The target is the bacterial molybdopterin synthase sulfur carrier subunit: MKIKLLGFGIVREIFGNQSIEIDVDEGLTVSGLRGVLETKYPKMMSLKSYMIALDEEYADENQEISNLHEIAVIPPVSGG

The starting binder is an antibody Fv: VH: QVQLQESGPGLVKPSETLSLTCTVSGFSLTSSDLHWVRQAPGKGLEWLGVIYKTGTIYYNTPFTSRLTISVDTSKNQFSLKLSSVTAADTAVYYCARQGVTFNVHWGQGTLVTVSS VL: EIVLTQSPDFQSVTPKEKVTITCRASQSVEYVLHWYQQKPDQSPKLLIKHASYLESGIPSRFSGSGSGTDFTLTINSLEAEDAATYYCQQDMTTPWTFGQGTKLEIK

This is the structural model for those sequences.
């Protein structure tokens, strides 16, 4: 399935665009998405605790993702 | 469906306390920041204060001595009290909910007139 | 606090024209700049968040751009229903601050 990811702050720069589209397997979890992102964009690994939100709420790591979600990738709050 | 509704008296006498309640539904109070904003007739928007999802409260500097914001999670309400009001406090008062990526929902607003 | 200055204060425009409204911040707000539309006797309506993200249900003729201190709201091919007052707002720092507003009227 194709999913769209919205980047915020420095994540826009890492993506090279405000948003990206990626192909993922159905049933992918939030933790699985982190793995996909860090493989495609190694600079994501330098963001120690970036957050993923689904439809305006921070998501649990085991939550499944769908192509109907608004998926946000949010850098950690300053303090790095 | 996210909904916010302001309620309270439309007329308040000078020197008294303006008291408003915002009743909310359709969102988690623990994932939202809750704001009060006002707009004097024919004027721009003025931010009054926030209660963050963490419970921390912040008031805009001109209002720190007069403004109290509180929340009652059991009633899905949050409230504003503004003491010692004058005609300058006449405004439409809005409550607003801010989501994680700044998806903001506003109440319809309630006009409060300060007049003797 | 961060001061936002909009330009112009007022503009009378013809339907189908392109309209540009600017917002300048007194210090960098990065991308944390939002645009609202407000019609008479209504609450503010969020159009664009984080400089360029169009809110769901907002027509595609609206767009936003900019970062740092200089931001632009654009209406491509103005419609009569777009007559309203427009505000920029930042939440990079507390307190929220708003621009003074830009009133658009139809000629």
């Amino acid at each position: 399935m194709k999913i769209k990811l919205l980047g915020f702050g420095i994540v826009r720069e890492i993506f090279g665009n405000q948003s990206i589209e990626i192909d993922v397997d159905e049933g992918l979890t939030v933790s699985g998405l982190r793995g996909v992102l860090e493989t495609k964009y190694p600079k994501m690994m330098s963001l120690k605790s970036y957050m993923i939100a689904l439809d305006e709420e921070y998501a649990d790591e085991n939550q499944e993702i769908s192509n109907l979600h608004e998926i946000a990738v949010i850098p950690p709050v300053s303090g790095g | 469906q996210v909904q916010l509704q302001e309620s309270g008296p439309g007329l308040v006498k000078p020197s008294e306390t303006l008291s408003l309640t915002c009743t909310v539904s359709g969102f988690s109070l623990t994932s939202s920041d809750l704001h009060w904003v006002r707009q004097a007739p024919g004027k721009g928007l003025e931010w009054l204060g926030v209660i963050y999802k963490t419970g921390t409260i912040y008031y805009n500097t001109p209002f720190t001595s007069r403004l109290t914001i509180s929340v009652d999670t059991s009633k899905n309400q949050f409230s504003l009290k503004l003491s010692s009001v004058t005609a300058a406090d006449t405004a439409v008062y809005y409550c607003a909910r801010q989501g994680v990526t700044f998806n903001v929902h506003w109440g319809q607003g309630t006009l409060v007139t300060v007049s003797s | 606090e961060i001061v936002l200055t909009q330009s112009p204060d007022f503009q009378s425009v013809t339907p189908k024209e392109k309209v540009t409204i600017t917002c300048r911040a007194s210090q960098s707000v990065e991308y944390v700049l939002h645009w609202y539309q407000q019609k008479p006797d209504q609450s503010p309506k969020l159009l664009i968040k984080h400089a360029s993200y169009l809110e769901s249900g907002i027509p595609s003729r609206f767009s936003g751009s900019g970062s740092g201190t200089d931001f632009t709201l654009t209406i491509n091919s103005l419609e009569a229903e777009d007559a309203a007052t427009y505000y920029c707002q930042q939440d990079m720092t507390t307190p929220w601050t708003f621009g003074q507003g830009t009133k658009l009227e139809i000629k």

The site spans the target's strand residues G7, F8, A53 and I74, a helix bearing R12 and E13, a loop carrying E56, E57 and Y58, and the tail from V77 to G80. Binder residues are marked HC (heavy chain) or LC (light chain), and unmarked residues belong to the target. Numbering runs sequentially along each chain. Initially, HC CDR3 meets the E56 loop and F8, while LC CDR2 lies against F8, R12 and Q18.

Every structure and binding outcome described here comes from computational prediction rather than measurement.

## Mutant 1

Q: LC Y31 rests against R12. LC Y53 touches L6, F8, R12 and Q18 and hydrogen-bonds to the backbone of G7 and Q18. What does LC Y31F + LC Y53F do to the starting design?

A: The pair is predicted to impair binding, and the start remains the parent sequence, the best design so far. No reliable bound arrangement emerges. Both rings lose their hydroxyl, which probably costs LC Y53 its bonds to the target backbone, though either mutation could be responsible.

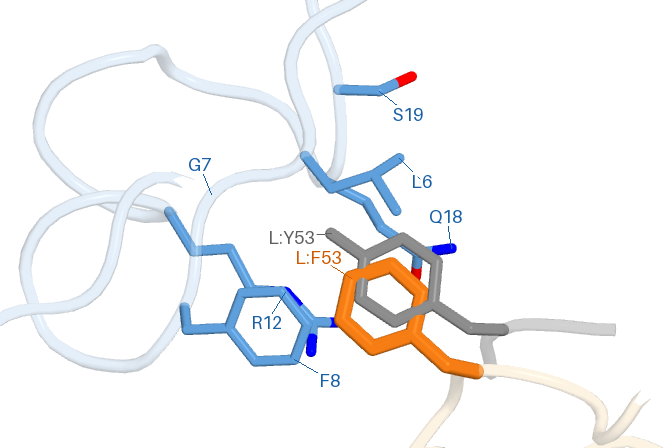
LC Y53F beside G7, F8, R12 and Q18, with the old side chain gray, the new one orange and target residues blue. The close-ups each come from a single predicted structure, whose polar contacts are dashed; only those that persist from model to model count as bonds in the text.

## Mutant 2

Q: In CDR3, HC G99 and HC F102 only graze E56. How does HC G99K + HC F102I fare?

A: It is expected to hurt, and the antibody cannot be placed with confidence. Lysine might seem suited to an acidic loop, but replacing a flexible glycine and an aromatic ring may disturb the shape of CDR3.

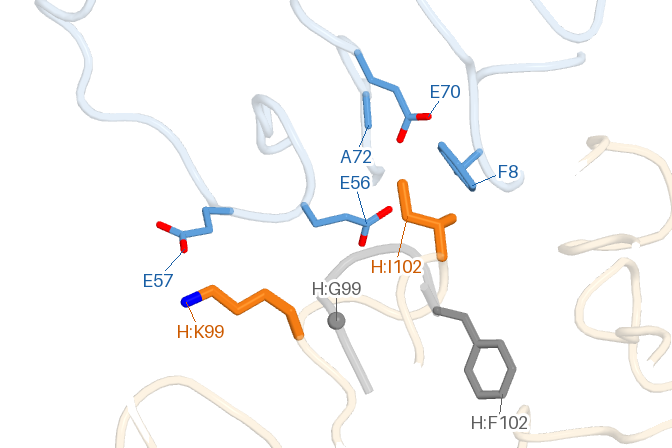
HC G99K + HC F102I overlaid on the parent's pose, near F8, E56 and E57.

## Mutant 3

Q: HC K53 in CDR2 has no lasting target contact. HC V100 in CDR3 lies against E56, E57 and Y58, its backbone hydrogen-bonded to E56. What follows from HC K53R + HC V100P?

A: This mutant is predicted to improve binding and becomes the parent sequence. HC R53 reaches Y58, and HC P100 touches A53 as well as E56, E57 and Y58. HC S31 and HC N103 gain hydrogen bonds to that loop, while LC Y53 loses its L6 contact and Q18 backbone bond. Proline cannot donate a backbone hydrogen bond, but it may compensate by holding CDR3 in a close-fitting shape. The credit cannot be divided between the mutations.

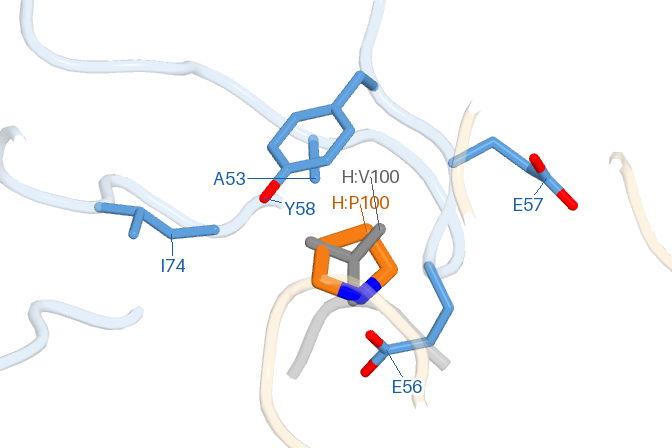
HC V100P with A53, E56, E57 and Y58.

## Mutant 4

Q: HC S31 in CDR1 hydrogen-bonds to E57 and the Y58 backbone. LC Y53 bonds to the G7 backbone and touches F8, R12 and Q18. What is the effect of HC S31F + LC Y53F?

A: The combination is expected to reduce affinity. HC F31 leans on Y58 and LC F53 on L6, F8 and Q18, but neither keeps the old hydrogen bonds. HC R97 gains a salt bridge to E57, while LC E55 comes near the similarly charged E56. The new contacts apparently do not repay the polar ones lost.

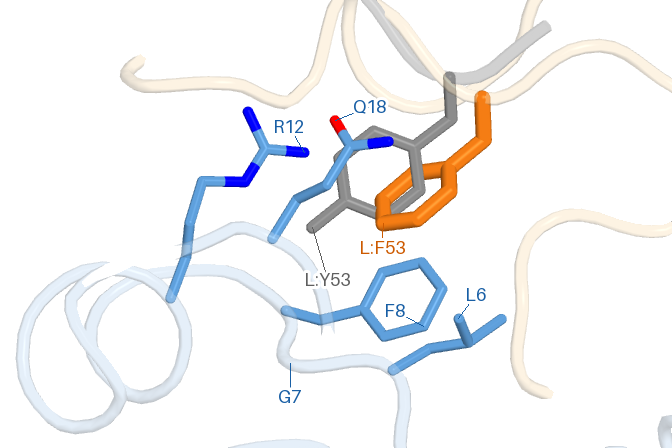
LC Y53F among L6, G7, F8, R12 and Q18.

## Mutant 5

Q: HC S32 in CDR1 makes no consistent contact with the target. What happens with HC S32F?

A: It is expected to help, and it joins the parent sequence. The ring settles against E57, plausibly covering the nonpolar stem of the glutamate, which serine is too short to reach. LC Y31 now touches G9 and LC M92 touches V77. These gains seem to outweigh the loss of hydrogen bonds from HC S31 to Y58 and from HC T101 to E56.

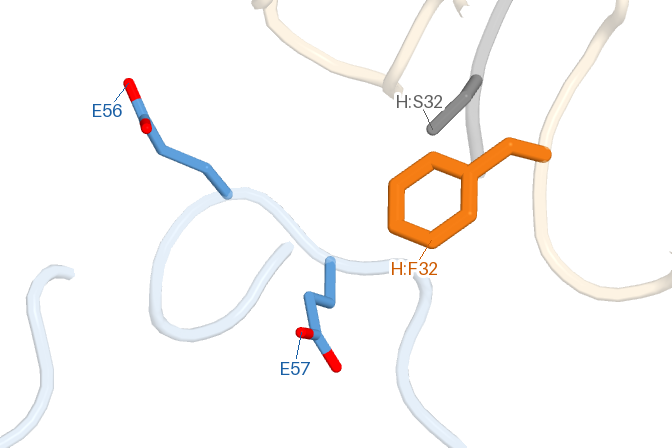
HC S32F next to E56 and E57.

## Mutant 6

Q: HC T101 in CDR3 sits against F8. How does HC T101R compare?

A: Arginine is predicted to impair binding severely, and no dependable complex results. The strand surface around F8 is largely nonpolar, so a long, charged side chain probably finds too little room and poor solvation.

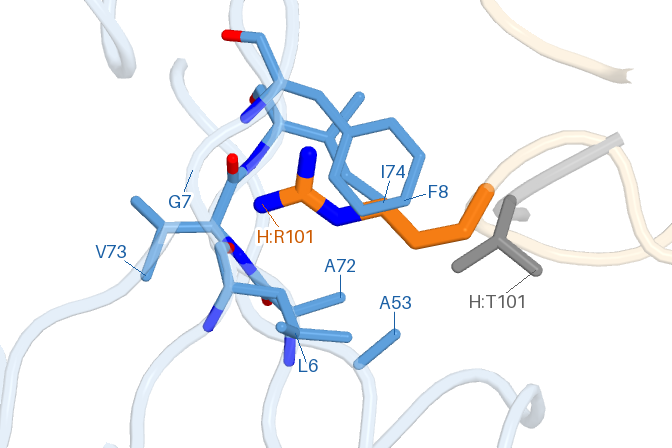
HC T101R overlaid on the parent's pose, near F8, A53, A72 and I74.

## Mutant 7

Q: HC F32 touches E57, while LC Y31 in CDR1 touches G9 and hydrogen-bonds to E13. What does HC F32W + LC Y31R do?

A: Together they are expected to reduce affinity. HC W32 covers both E57 and Y58, but LC R31 gives up the tyrosine's contacts and brings a positive charge close to R12. LC M92 also leaves V77. Repulsion is a likely cause, although the tryptophan may contribute.

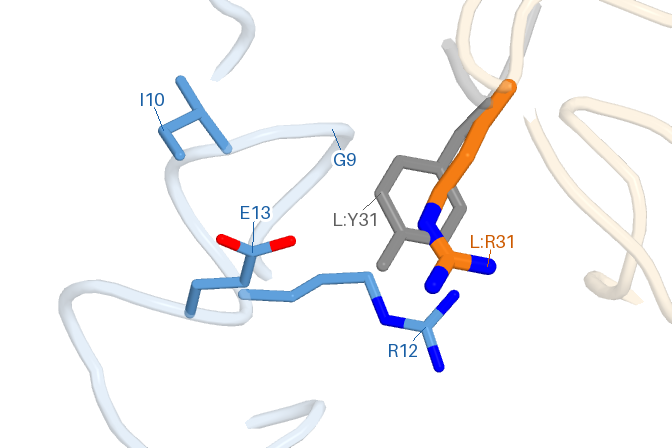
LC Y31R with G9, R12 and E13.

## Mutant 8

Q: HC T101 contacts F8 with a small, branched side chain. What comes of HC T101A?

A: This is expected to hurt badly, and the model finds no convincing placement. Alanine lacks threonine's hydroxyl and branching methyl, so it may leave a gap against the strands.

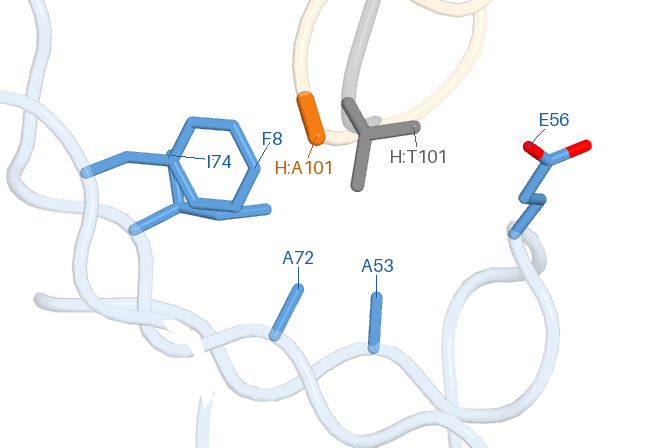
HC T101A near F8, A53, E56 and I74.

## Mutant 9

Q: HC P100 nestles against A53, E56, E57 and Y58. How does HC P100L fare?

A: Leucine is predicted to impair binding greatly. It still touches the E56 loop and restores backbone hydrogen bonding to E56, but it loses A53 and the antibody shifts. HC Y52 parts from G80 and HC R53 from Y58. Proline's compact, rigid ring appears to be worth more than the recovered bonds.

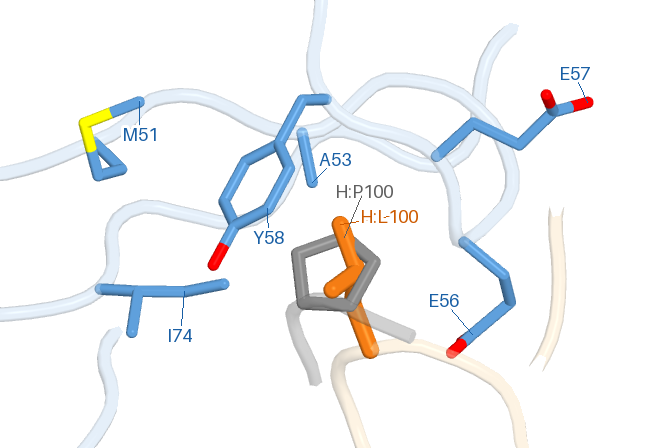
HC P100L with A53, E56, E57 and Y58.

## Mutant 10

Q: HC D33 in CDR1 hydrogen-bonds to Y58, and LC S52 in CDR2 to R12. What is the result of HC D33W + LC S52D?

A: The pair is expected to reduce affinity. LC D52 forms a salt bridge with R12 and a hydrogen bond to Q18, but HC W33 finds no stable partner. HC R53 loses Y58, HC Y52 loses G80, and the framework salt bridge from LC K49 to E56 breaks. The bulky tryptophan may unsettle the interface, masking any benefit from the aspartate.

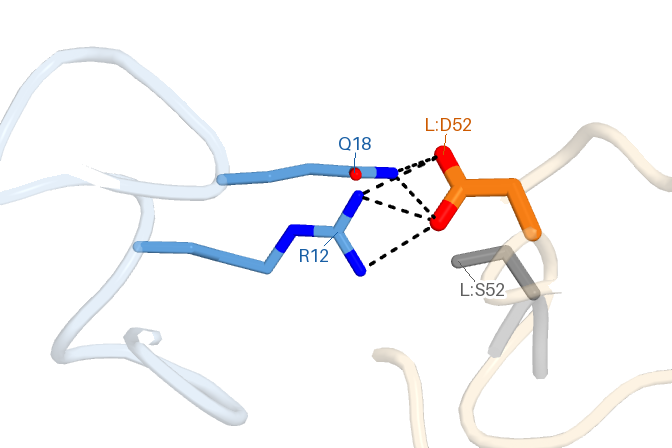
LC S52D beside R12 and Q18.

## Mutant 11

Q: HC P100 touches the acidic E56 and E57 along with A53 and Y58. What does HC P100K do?

A: Lysine is expected to reduce affinity sharply, leaving the bound arrangement uncertain. Taken with valine and leucine, this suggests that the position rewards proline's shape and stiffness, for which a complementary charge is no substitute.

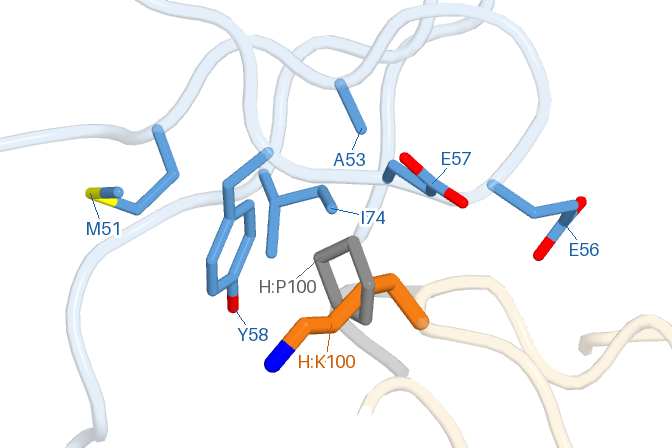
HC P100K near A53, E56, E57 and Y58.

## Mutant 12

Q: HC T101, against F8, carries both a hydroxyl and a methyl. What happens with HC T101S, which keeps the hydroxyl?

A: It is predicted to impair binding strongly. HC S101 touches F8 and also I74, while HC F32 loses E57 and LC M92 loses V77. These contacts do not fully explain so large a drop. Given the arginine and alanine results, threonine's small, branched shape may both fit the surface and steady the loop.

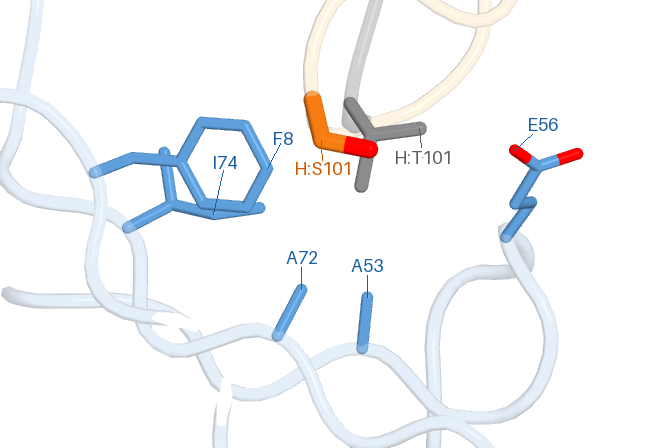
HC T101S with F8, E56 and I74.

## Mutant 13

Q: HC F32 rests on E57. LC Y53 bonds to the G7 backbone and lies against F8, R12 and Q18. How does HC F32Y + LC Y53Q compare?

A: This mutant is expected to hurt a great deal, and its structure is too uncertain to read contacts from. Glutamine can hydrogen-bond but offers F8 no aromatic face. That seems the likelier cause, though the added hydroxyl on HC Y32 cannot be excluded.

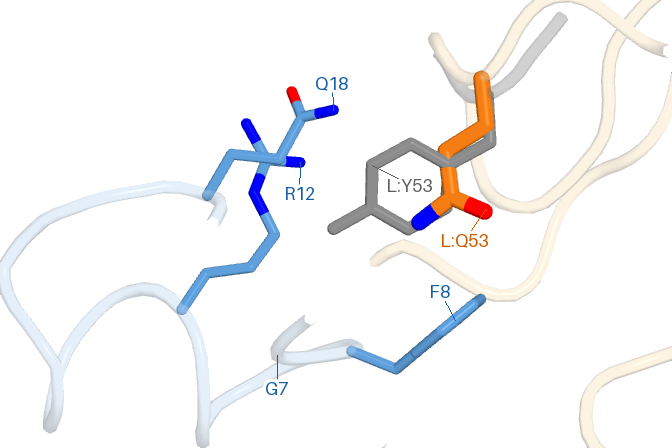
LC Y53Q overlaid on the parent's pose, beside G7, F8, R12 and Q18.

## Mutant 14

Q: HC R53 lies along Y58, and LC Y53 engages G7, F8, R12 and Q18. What follows from HC R53S + LC Y53V?

A: Shortening both side chains is predicted to impair binding severely. No trustworthy pose appears. Serine probably falls short of Y58, and valine has neither tyrosine's ring nor its hydroxyl, so separate patches may weaken at once.

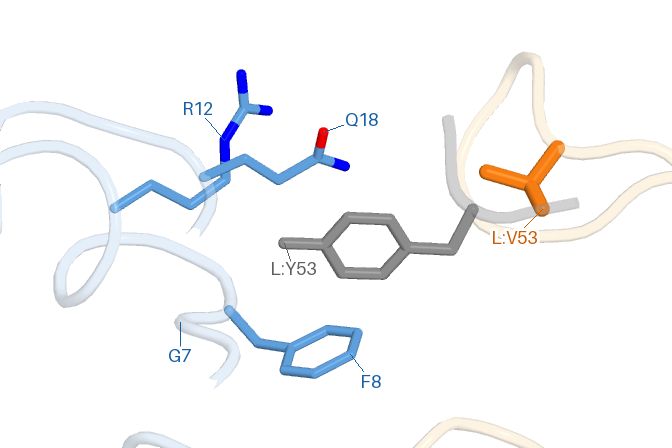
LC Y53V with G7, F8, R12 and Q18.

## Mutant 15

Q: HC Y52 in CDR2 hydrogen-bonds to the G79 backbone and touches G80. LC M92 in CDR3 touches V77 and bonds to S78 through its backbone. What does HC Y52R + LC M92Y do?

A: The pair is expected to enhance affinity greatly and is carried forward. HC R52 hydrogen-bonds to the G80 backbone, and LC Y92 covers V77 and S78 while keeping the backbone-to-backbone bond. HC Y58 and LC T94 now touch G80, and LC T93 bonds to the G79 backbone. Arginine may suit the chain's terminal carboxylate while the tyrosine ring supports the flexible tail, but neither mutation is tested alone.

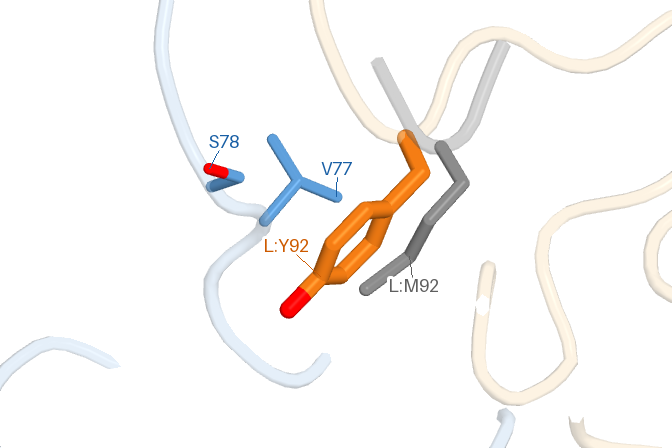
LC M92Y beside V77 and S78.

## The best design and what the target wants

Mutant 15 is the best overall and is predicted to bind far better than the start. It carries HC S32F + HC Y52R + HC K53R + HC V100P + LC M92Y.

Its sequence is: VH: QVQLQESGPGLVKPSETLSLTCTVSGFSLTSFDLHWVRQAPGKGLEWLGVIRRTGTIYYNTPFTSRLTISVDTSKNQFSLKLSSVTAADTAVYYCARQGPTFNVHWGQGTLVTVSS VL: EIVLTQSPDFQSVTPKEKVTITCRASQSVEYVLHWYQQKPDQSPKLLIKHASYLESGIPSRFSGSGSGTDFTLTINSLEAEDAATYYCQQDYTTPWTFGQGTKLEIK

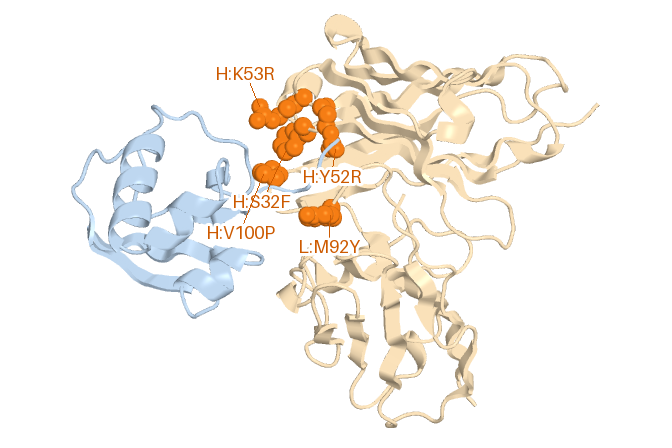
The final complex, with the target pale blue, the binder pale orange and side chains that differ from the start as orange spheres.

The predictions most clearly favor a compact HC CDR3, with HC P100 against A53 and the E56 loop and the branched HC T101 against F8. Beside them, they favor the aromatic HC F32 over E57. Single mutations support all three choices.

Paired mutations suggest the rest less firmly. The favored design puts a long HC R53 along Y58 and keeps the small, polar HC D33. It retains both ring and hydroxyl at LC Y53, for F8 and the G7 backbone, and at LC Y31, for G9 and E13. HC R52 and LC Y92 hold the tail through backbone hydrogen bonds and aromatic packing, while the unmutated LC K49 pairs with E56.

The predictions argue against longer side chains at HC P100, larger or smaller ones at HC T101, and probably a positive charge beside R12. They also caution against putting lysine into HC CDR3 merely because the target loop is acidic, or gaining a hydrogen bond or salt bridge at the expense of the surrounding fit.